# Mutating a minibinder against a Xanthomonadales cytoplasmic protein

The binder covers a surface of loops, a short stretch of strand and a helix near the target's C-terminus, where acidic side chains lie among hydrophobic and aromatic ones. The target is a cytoplasmic protein from Xanthomonadales, possibly just one domain of it.

Target sequence: MTQVQTRMSRTSELSFNRQALASSQIAVCVYCLKEFQPSRITEWVDEGSGGETALCPFCDIDAVAGFNGEVDSAWVADEHRKQLEYK

Starting 92-residue minibinder: DELANHPRLFKKLGPMIRKLKMFIRYYRKVKKGEKPSISASKMKMSKLEYEKMMRMLDDNREDFIQLLGSKEDYEELRNMLRNMYEEQLKAQ

This is the structural model for those sequences.
Amino acid sequence: MTQVQTRMSRTSELSFNRQALASSQIAVCVYCLKEFQPSRITEWVDEGSGGETALCPFCDIDAVAGFNGEVDSAWVADEHRKQLEYK
Amino acid sequence: DELANHPRLFKKLGPMIRKLKMFIRYYRKVKKGEKPSISASKMKMSKLEYEKMMRMLDDNREDFIQLLGSKEDYEELRNMLRNMYEEQLKAQ
């Protein structure tokens, strides 16, 4: 199946995303909000049977999502709010 | 050693656990004598973030002791977070 095509949007979840990020045009960390080329990702965590998850090269938090075309800034802002919630 | 997969704990705590997971990965590398992926100065915490992470550790003490492997490792992690936050305040 081709990627979701709404405004060339998100290619990945925040976890288990090594394959999706490898084919994405841009990466965004929803924790620190930096946008960067996926090739900047040098560290991955093995989360067991689920595969590998990117660490943000700037803040080291596993909150990176991929996009093709324009970044969906509304989705990014919403995910950012969620990263700060506890109870 | 990778972070232990602890589904109950991670499901319970939601997205905020990701920052605490980053500190746990840092702690484990330092304990093994390995170079951490980022420097301590890049591991900044707002007051709110610090308080929430400390509350997560306190509220889920037994689960984090199990995840970290011992009571001693749990206390060392708590001390590391506190010390890093206090050093961050001094670096103004």

Every structure and binding verdict here comes from computation, with no experiment behind it. Each step mutates the binder and is compared with the working design, the best so far.

## 1. Asp59 to alanine

With alanine in place of Asp59, in helix 3, predicted binding is reduced. The aspartate's hydrogen bond to target Tyr86 disappears, and binder Arg55 stops packing against that ring. Despite a new hydrogen bond from binder Lys19 to target Tyr31, the aspartate stays.

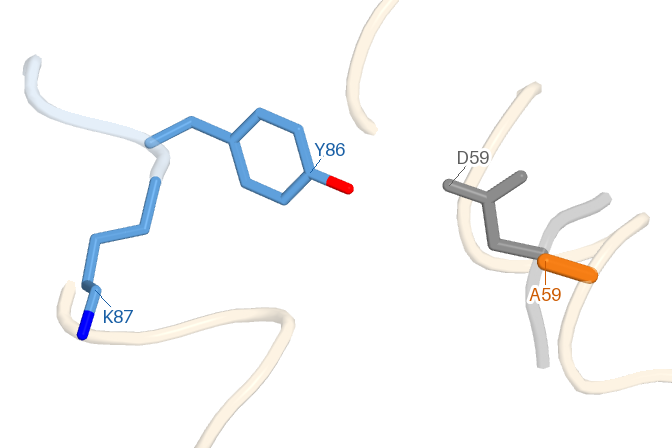
Alanine (orange) in place of Asp59 (gray), with target Tyr86 and Lys87 (blue). Throughout, dashed lines are the polar contacts of just the one model drawn; the text goes by what most predictions agree on, which may be fewer bonds.

## 2. Arg25 to valine

Valine in place of Arg25, in helix 2, ranks far worse and yields no reliable bound structure. Arginine lies against target Val45 and Leu55 and hydrogen-bonds to the Asp60 backbone. Valine probably lacks the reach, and has no side-chain donor.

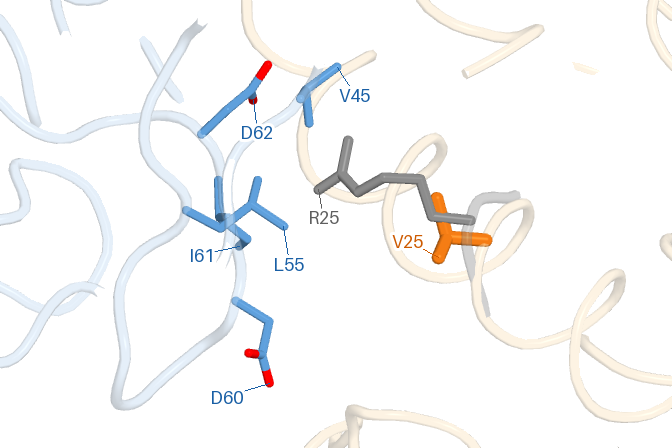
Valine in place of Arg25, with target Val45, Leu55 and Asp60.

## 3. Arg18 to leucine

Leucine in place of Arg18, also in helix 2, is predicted to diminish binding. Arginine touches target Leu14, Asp62 and Ala63, and hydrogen-bonds to Gln83 and the Asp62 backbone. Leucine only packs, against Ile61 and Gln83, and a new salt bridge from binder Arg25 to target Asp62 does not compensate.

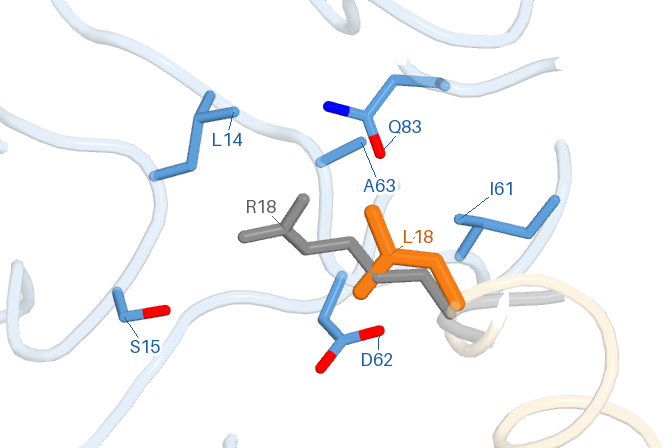
Leucine in place of Arg18, with target Ile61, Asp62 and Gln83.

## 4. Arg18 to lysine

Lysine in place of Arg18 leaves predicted binding essentially unchanged. It loses arginine's other contacts but still packs against target Asp62 and bonds to its backbone, suggesting that a long, positive donor is what matters. The working design keeps arginine.

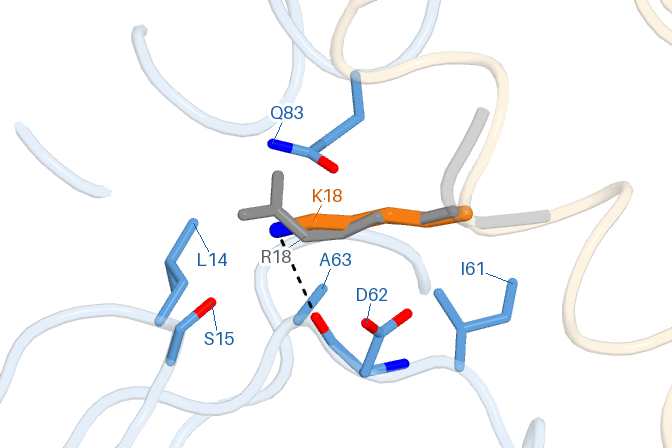
Lysine in place of Arg18, with target Asp62 and its neighbors.

## 5. Arg18 to glutamate

Predicted affinity falls sharply with glutamate in place of Arg18, and the binder cannot be placed with confidence. A carboxylate cannot donate the backbone hydrogen bond, and target Asp62 would probably repel it.

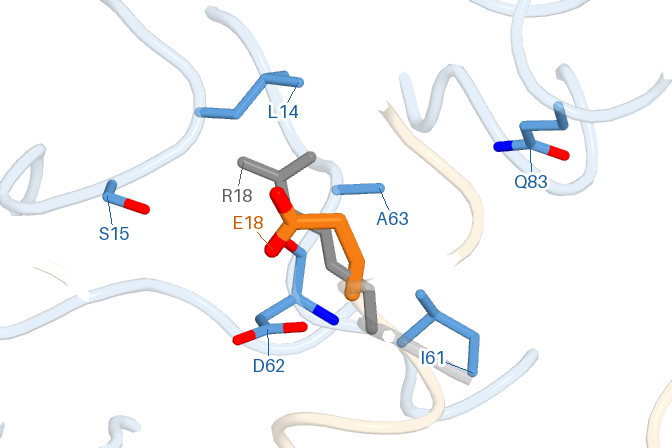
Glutamate in place of Arg18, with target Ser15, Asp62 and Gln83.

## 6. Arg18 to alanine

Alanine in place of Arg18 ranks much worse. Its methyl group only grazes target Ile61 and Asp62, apparently leaving arginine's site unfilled. Farther off, binder Lys52 stops packing against target Tyr86.

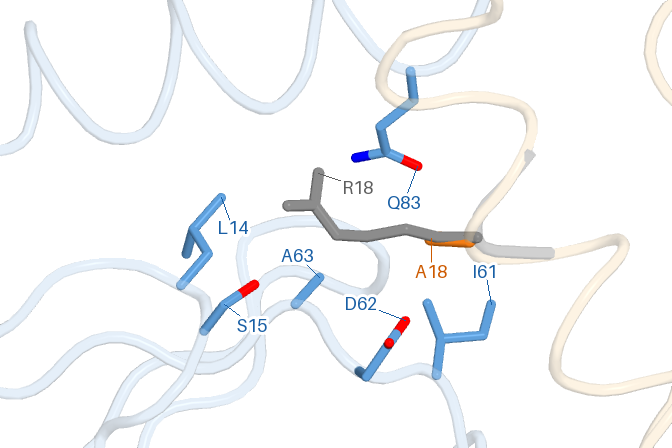
Alanine in place of Arg18, with target Ile61 and Asp62.

## 7. Glu2 to asparagine

With asparagine in place of Glu2, in the N-terminal loop, predicted binding is unchanged. Glutamate has no lasting target contact and asparagine merely brushes target Asp46, so the position seems peripheral. The mutation is not kept.

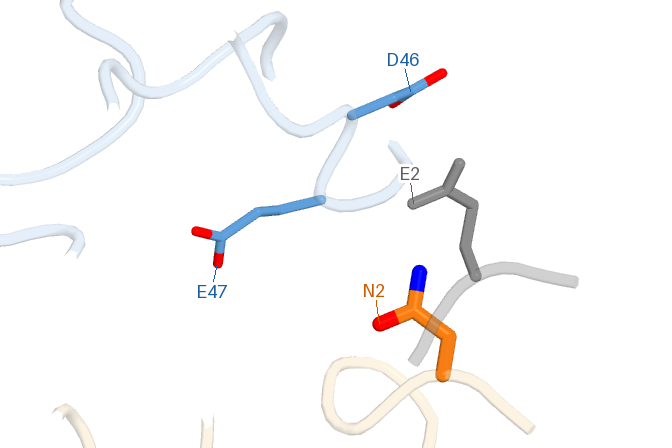
Asparagine in place of Glu2, with target Asp46 and Glu47, and the old binder overlaid on the new pose.

## 8. Ser37 to glycine

Glycine in place of Ser37, a loop residue, ranks about the same. Serine's hydrogen bond to target Glu43 dwindles to a faint touch, so that bond appears dispensable. Without a gain, serine stays.

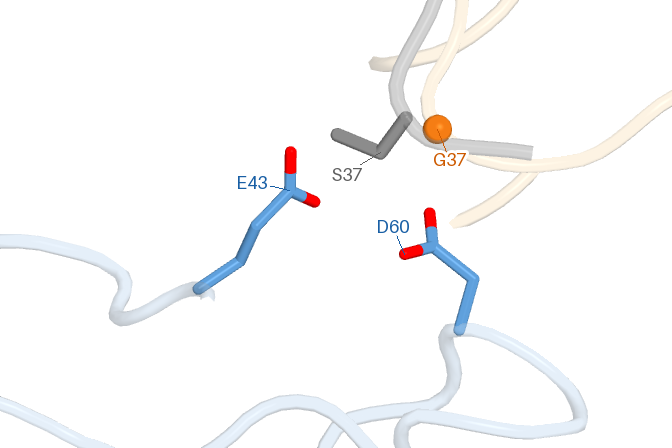
Glycine in place of Ser37, with target Glu43 and Asp60.

## 9. Lys52 to glutamate

Glutamate in place of Lys52, in helix 3, reduces predicted binding. Both pack against target Tyr86, but only lysine can donate a hydrogen bond to the target's Leu84 backbone. Binder Asp59 also loses its bond to Tyr86, which may add to the cost.

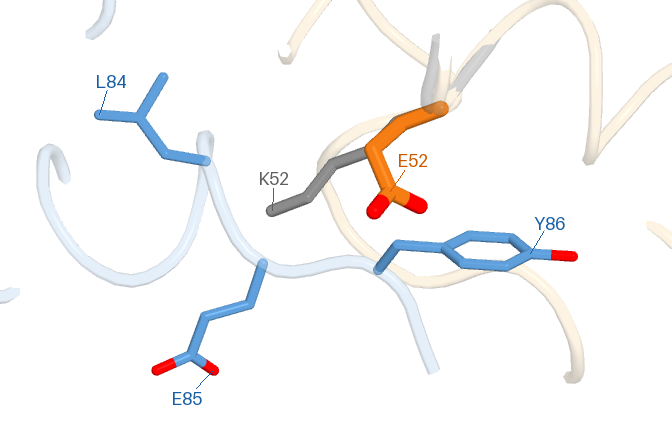
Glutamate in place of Lys52, with target Leu84, Glu85 and Tyr86.

## 10. Arg18 to histidine

Histidine in place of Arg18 ranks far worse, with no trustworthy model of the complex. Shorter and usually neutral, it is probably a poor substitute for arginine beside target Asp62.

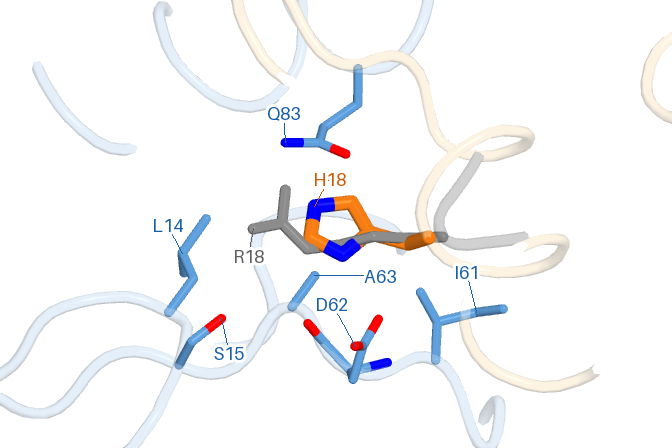
Histidine in place of Arg18, with target Leu14, Asp62 and Ala63.

## 11. Asp59 to leucine

Predicted affinity falls with leucine in place of Asp59. Like alanine, it holds no stable target contact, and binder Lys52 loses its bond to the target's Leu84 backbone. Together, the variants suggest that this position needs to hydrogen-bond to target Tyr86, and that bulk cannot substitute.

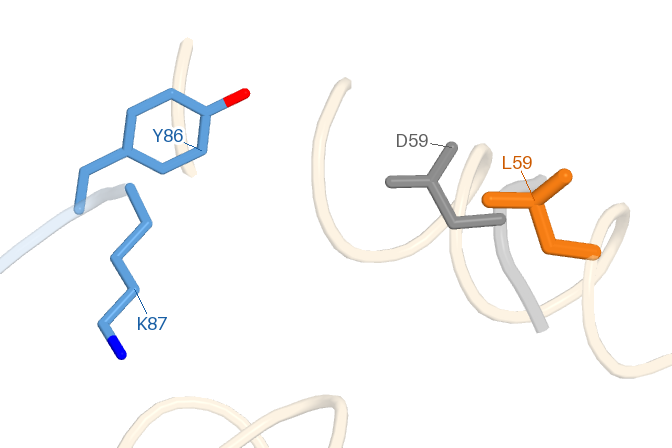
Leucine in place of Asp59, with target Tyr86 and Lys87.

## 12. Ser37 to threonine

Threonine in place of Ser37 leaves predicted binding about level. It preserves the hydrogen bond to target Glu43 and adds packing against Glu43 and Asp60. As with glycine, the position seems tolerant, and serine remains.

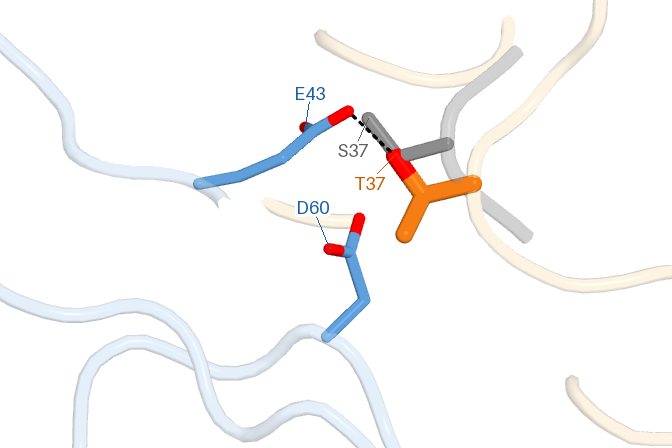
Threonine in place of Ser37, with target Glu43 and Asp60.

## 13. Pro15 to leucine

Leucine in place of Pro15, early in helix 2, is predicted to boost binding. Both pack against target Lys82 and Gln83, but neighboring binder Met16 now packs against Gln83 and forms a backbone-to-backbone hydrogen bond with it. Binder Arg18 trades its bond to Gln83 for one to target Ser15. Removing proline's rigid ring may let this end of the helix settle closer. Leu15 joins the working design.

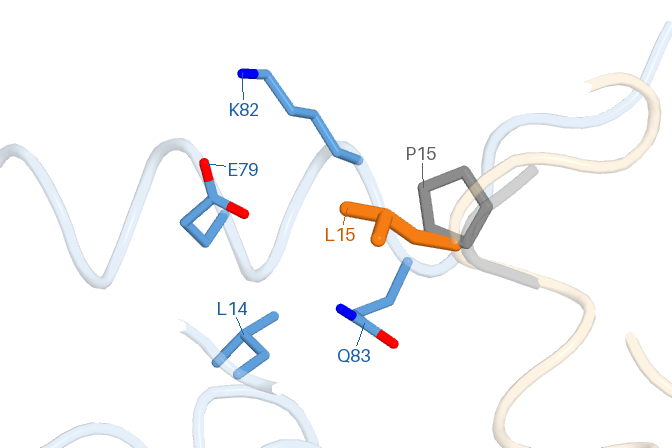
Leucine in place of Pro15, with target Lys82 and Gln83.

## 14. Arg18 to tyrosine

Tyrosine in place of Arg18 greatly reduces predicted binding. In the working design, arginine hydrogen-bonds to target Ser15 and the Asp62 backbone and forms a salt bridge with Asp62. Tyrosine only rests against Asp62, Ala63 and Gln83. Binder Arg25 picks up a bridge to Asp62, but binder Lys19 and Lys21 lose their links to target Tyr31 and Glu47, respectively.

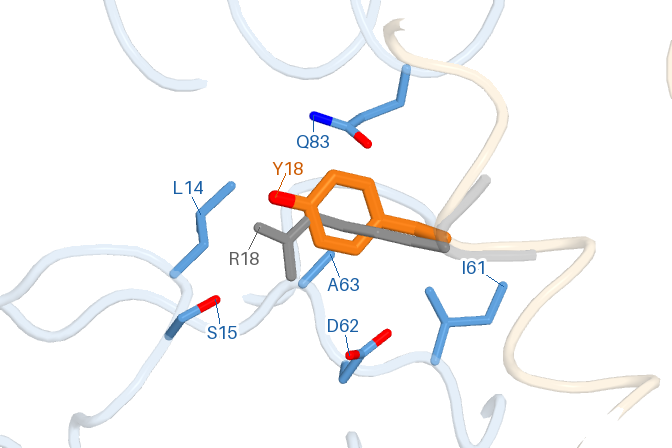
Tyrosine in place of Arg18, with target Asp62, Ala63 and Gln83.

## 15. Arg18 to glutamine

Glutamine in place of Arg18 ranks much worse. It packs against target Ile61 and Asp62 without arginine's polar bonds, and binder Met16 loses its backbone bond to target Gln83. Polarity without length and charge seems insufficient.

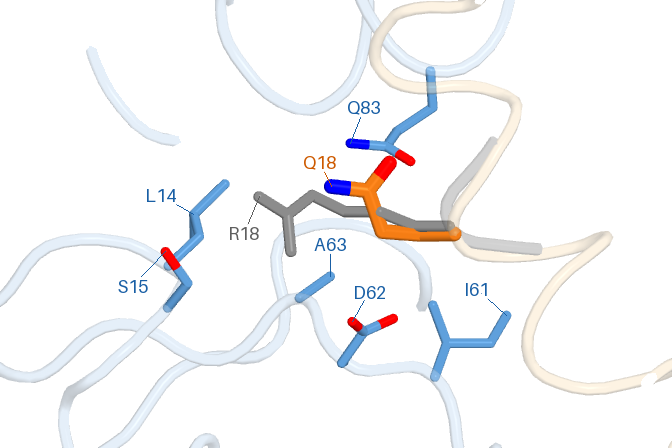
Glutamine in place of Arg18, with target Ser15, Ile61 and Asp62.

## 16. Met16 to isoleucine

With isoleucine in place of Met16, in helix 2, predicted affinity rises. Packing against target Gln83 and Leu84 persists, though the backbone bond goes. Binder Leu15 leaves target Lys82 and reaches Val30, while binder Leu13 leaves target Tyr86. The branched side chain may seat the helix better on this hydrophobic patch, but the contacts do not settle the cause. Ile16 is carried forward.

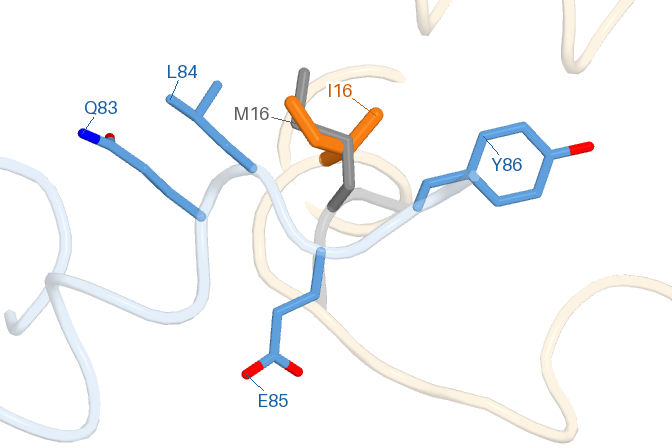
Isoleucine in place of Met16, with target Gln83, Leu84 and Tyr86.

## 17. Lys12 to leucine

Predicted binding is improved by leucine in place of Lys12, in the loop before helix 2. Lysine has no persistent target contact and leucine just skims target Tyr86, too little to explain the gain. Leu12 enters the working design.

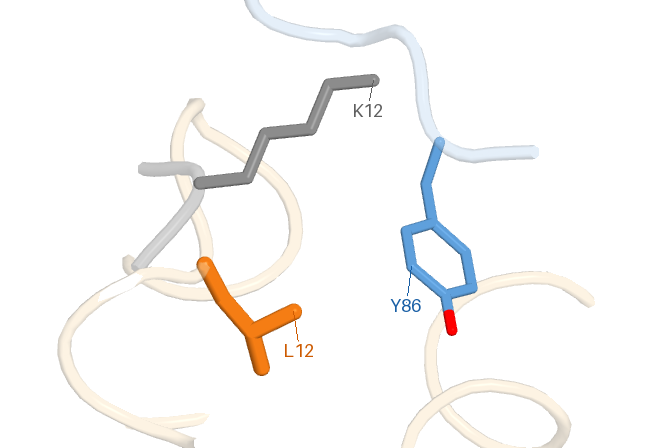
Leucine in place of Lys12, with target Tyr86.

## 18. Arg18 to leucine

Leucine in place of Arg18, now in the updated working design, ranks far worse. It packs against target Asp62 and Ala63 but forfeits the hydrogen bonds and salt bridge. Binder Arg25 again bridges to Asp62 without making up the loss, so Arg18 stays.

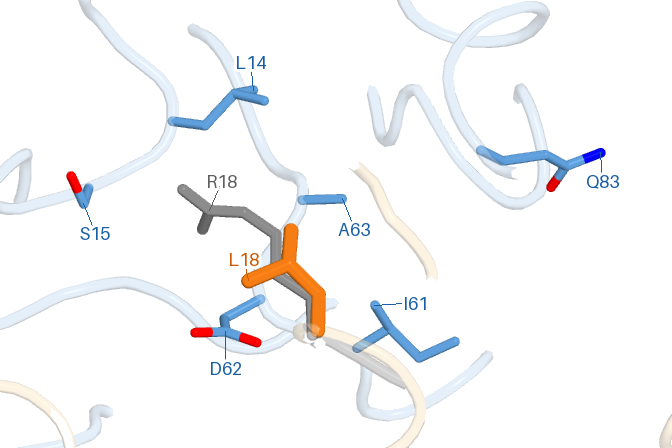
Leucine in place of Arg18, with target Ser15, Asp62 and Ala63.

## The resulting design

The best design carries Leu12, Leu15 and Ile16. It ranks far better than the start, with a confidently predicted interface.

Final sequence: DELANHPRLFKLLGLIIRKLKMFIRYYRKVKKGEKPSISASKMKMSKLEYEKMMRMLDDNREDFIQLLGSKEDYEELRNMLRNMYEEQLKAQ

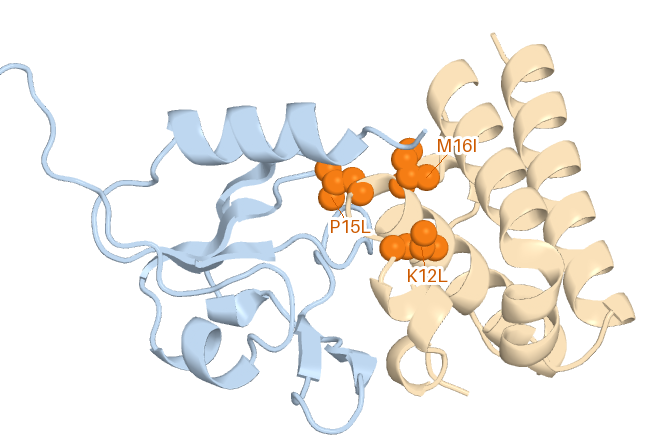
The final complex, with the target pale blue, the binder pale orange and the mutated side chains as orange spheres.

## What this target wants

The predictions favor long, positive side chains along helix 2, facing the target's acidic surface. Position 18 needs one that reaches target Asp62 and bonds to its backbone: arginine, or lysine as tested in the starting design. Arg25 spans target Val45 and Leu55 to reach the Asp60 backbone. Binder Lys21 and Lys29 add salt bridges, though neither is mutated here.

Early in that helix, branched hydrophobic residues are favored. In the final model, Leu15 meets target Val30, Tyr31, His80, Gln83 and Leu84, and Ile16 meets Leu84 and Tyr86. Leucine is also preferred at position 12, for unclear reasons. On helix 3, the predictions favor hydrogen-bonding side chains: Lys52 for the target's Leu84 backbone and Asp59 for its Tyr86.

They disfavor neutral or acidic residues at binder position 18, valine at 25, a charge reversal at 52 and nonpolar residues at 59. The mutations tried at positions 2 and 37 make little difference.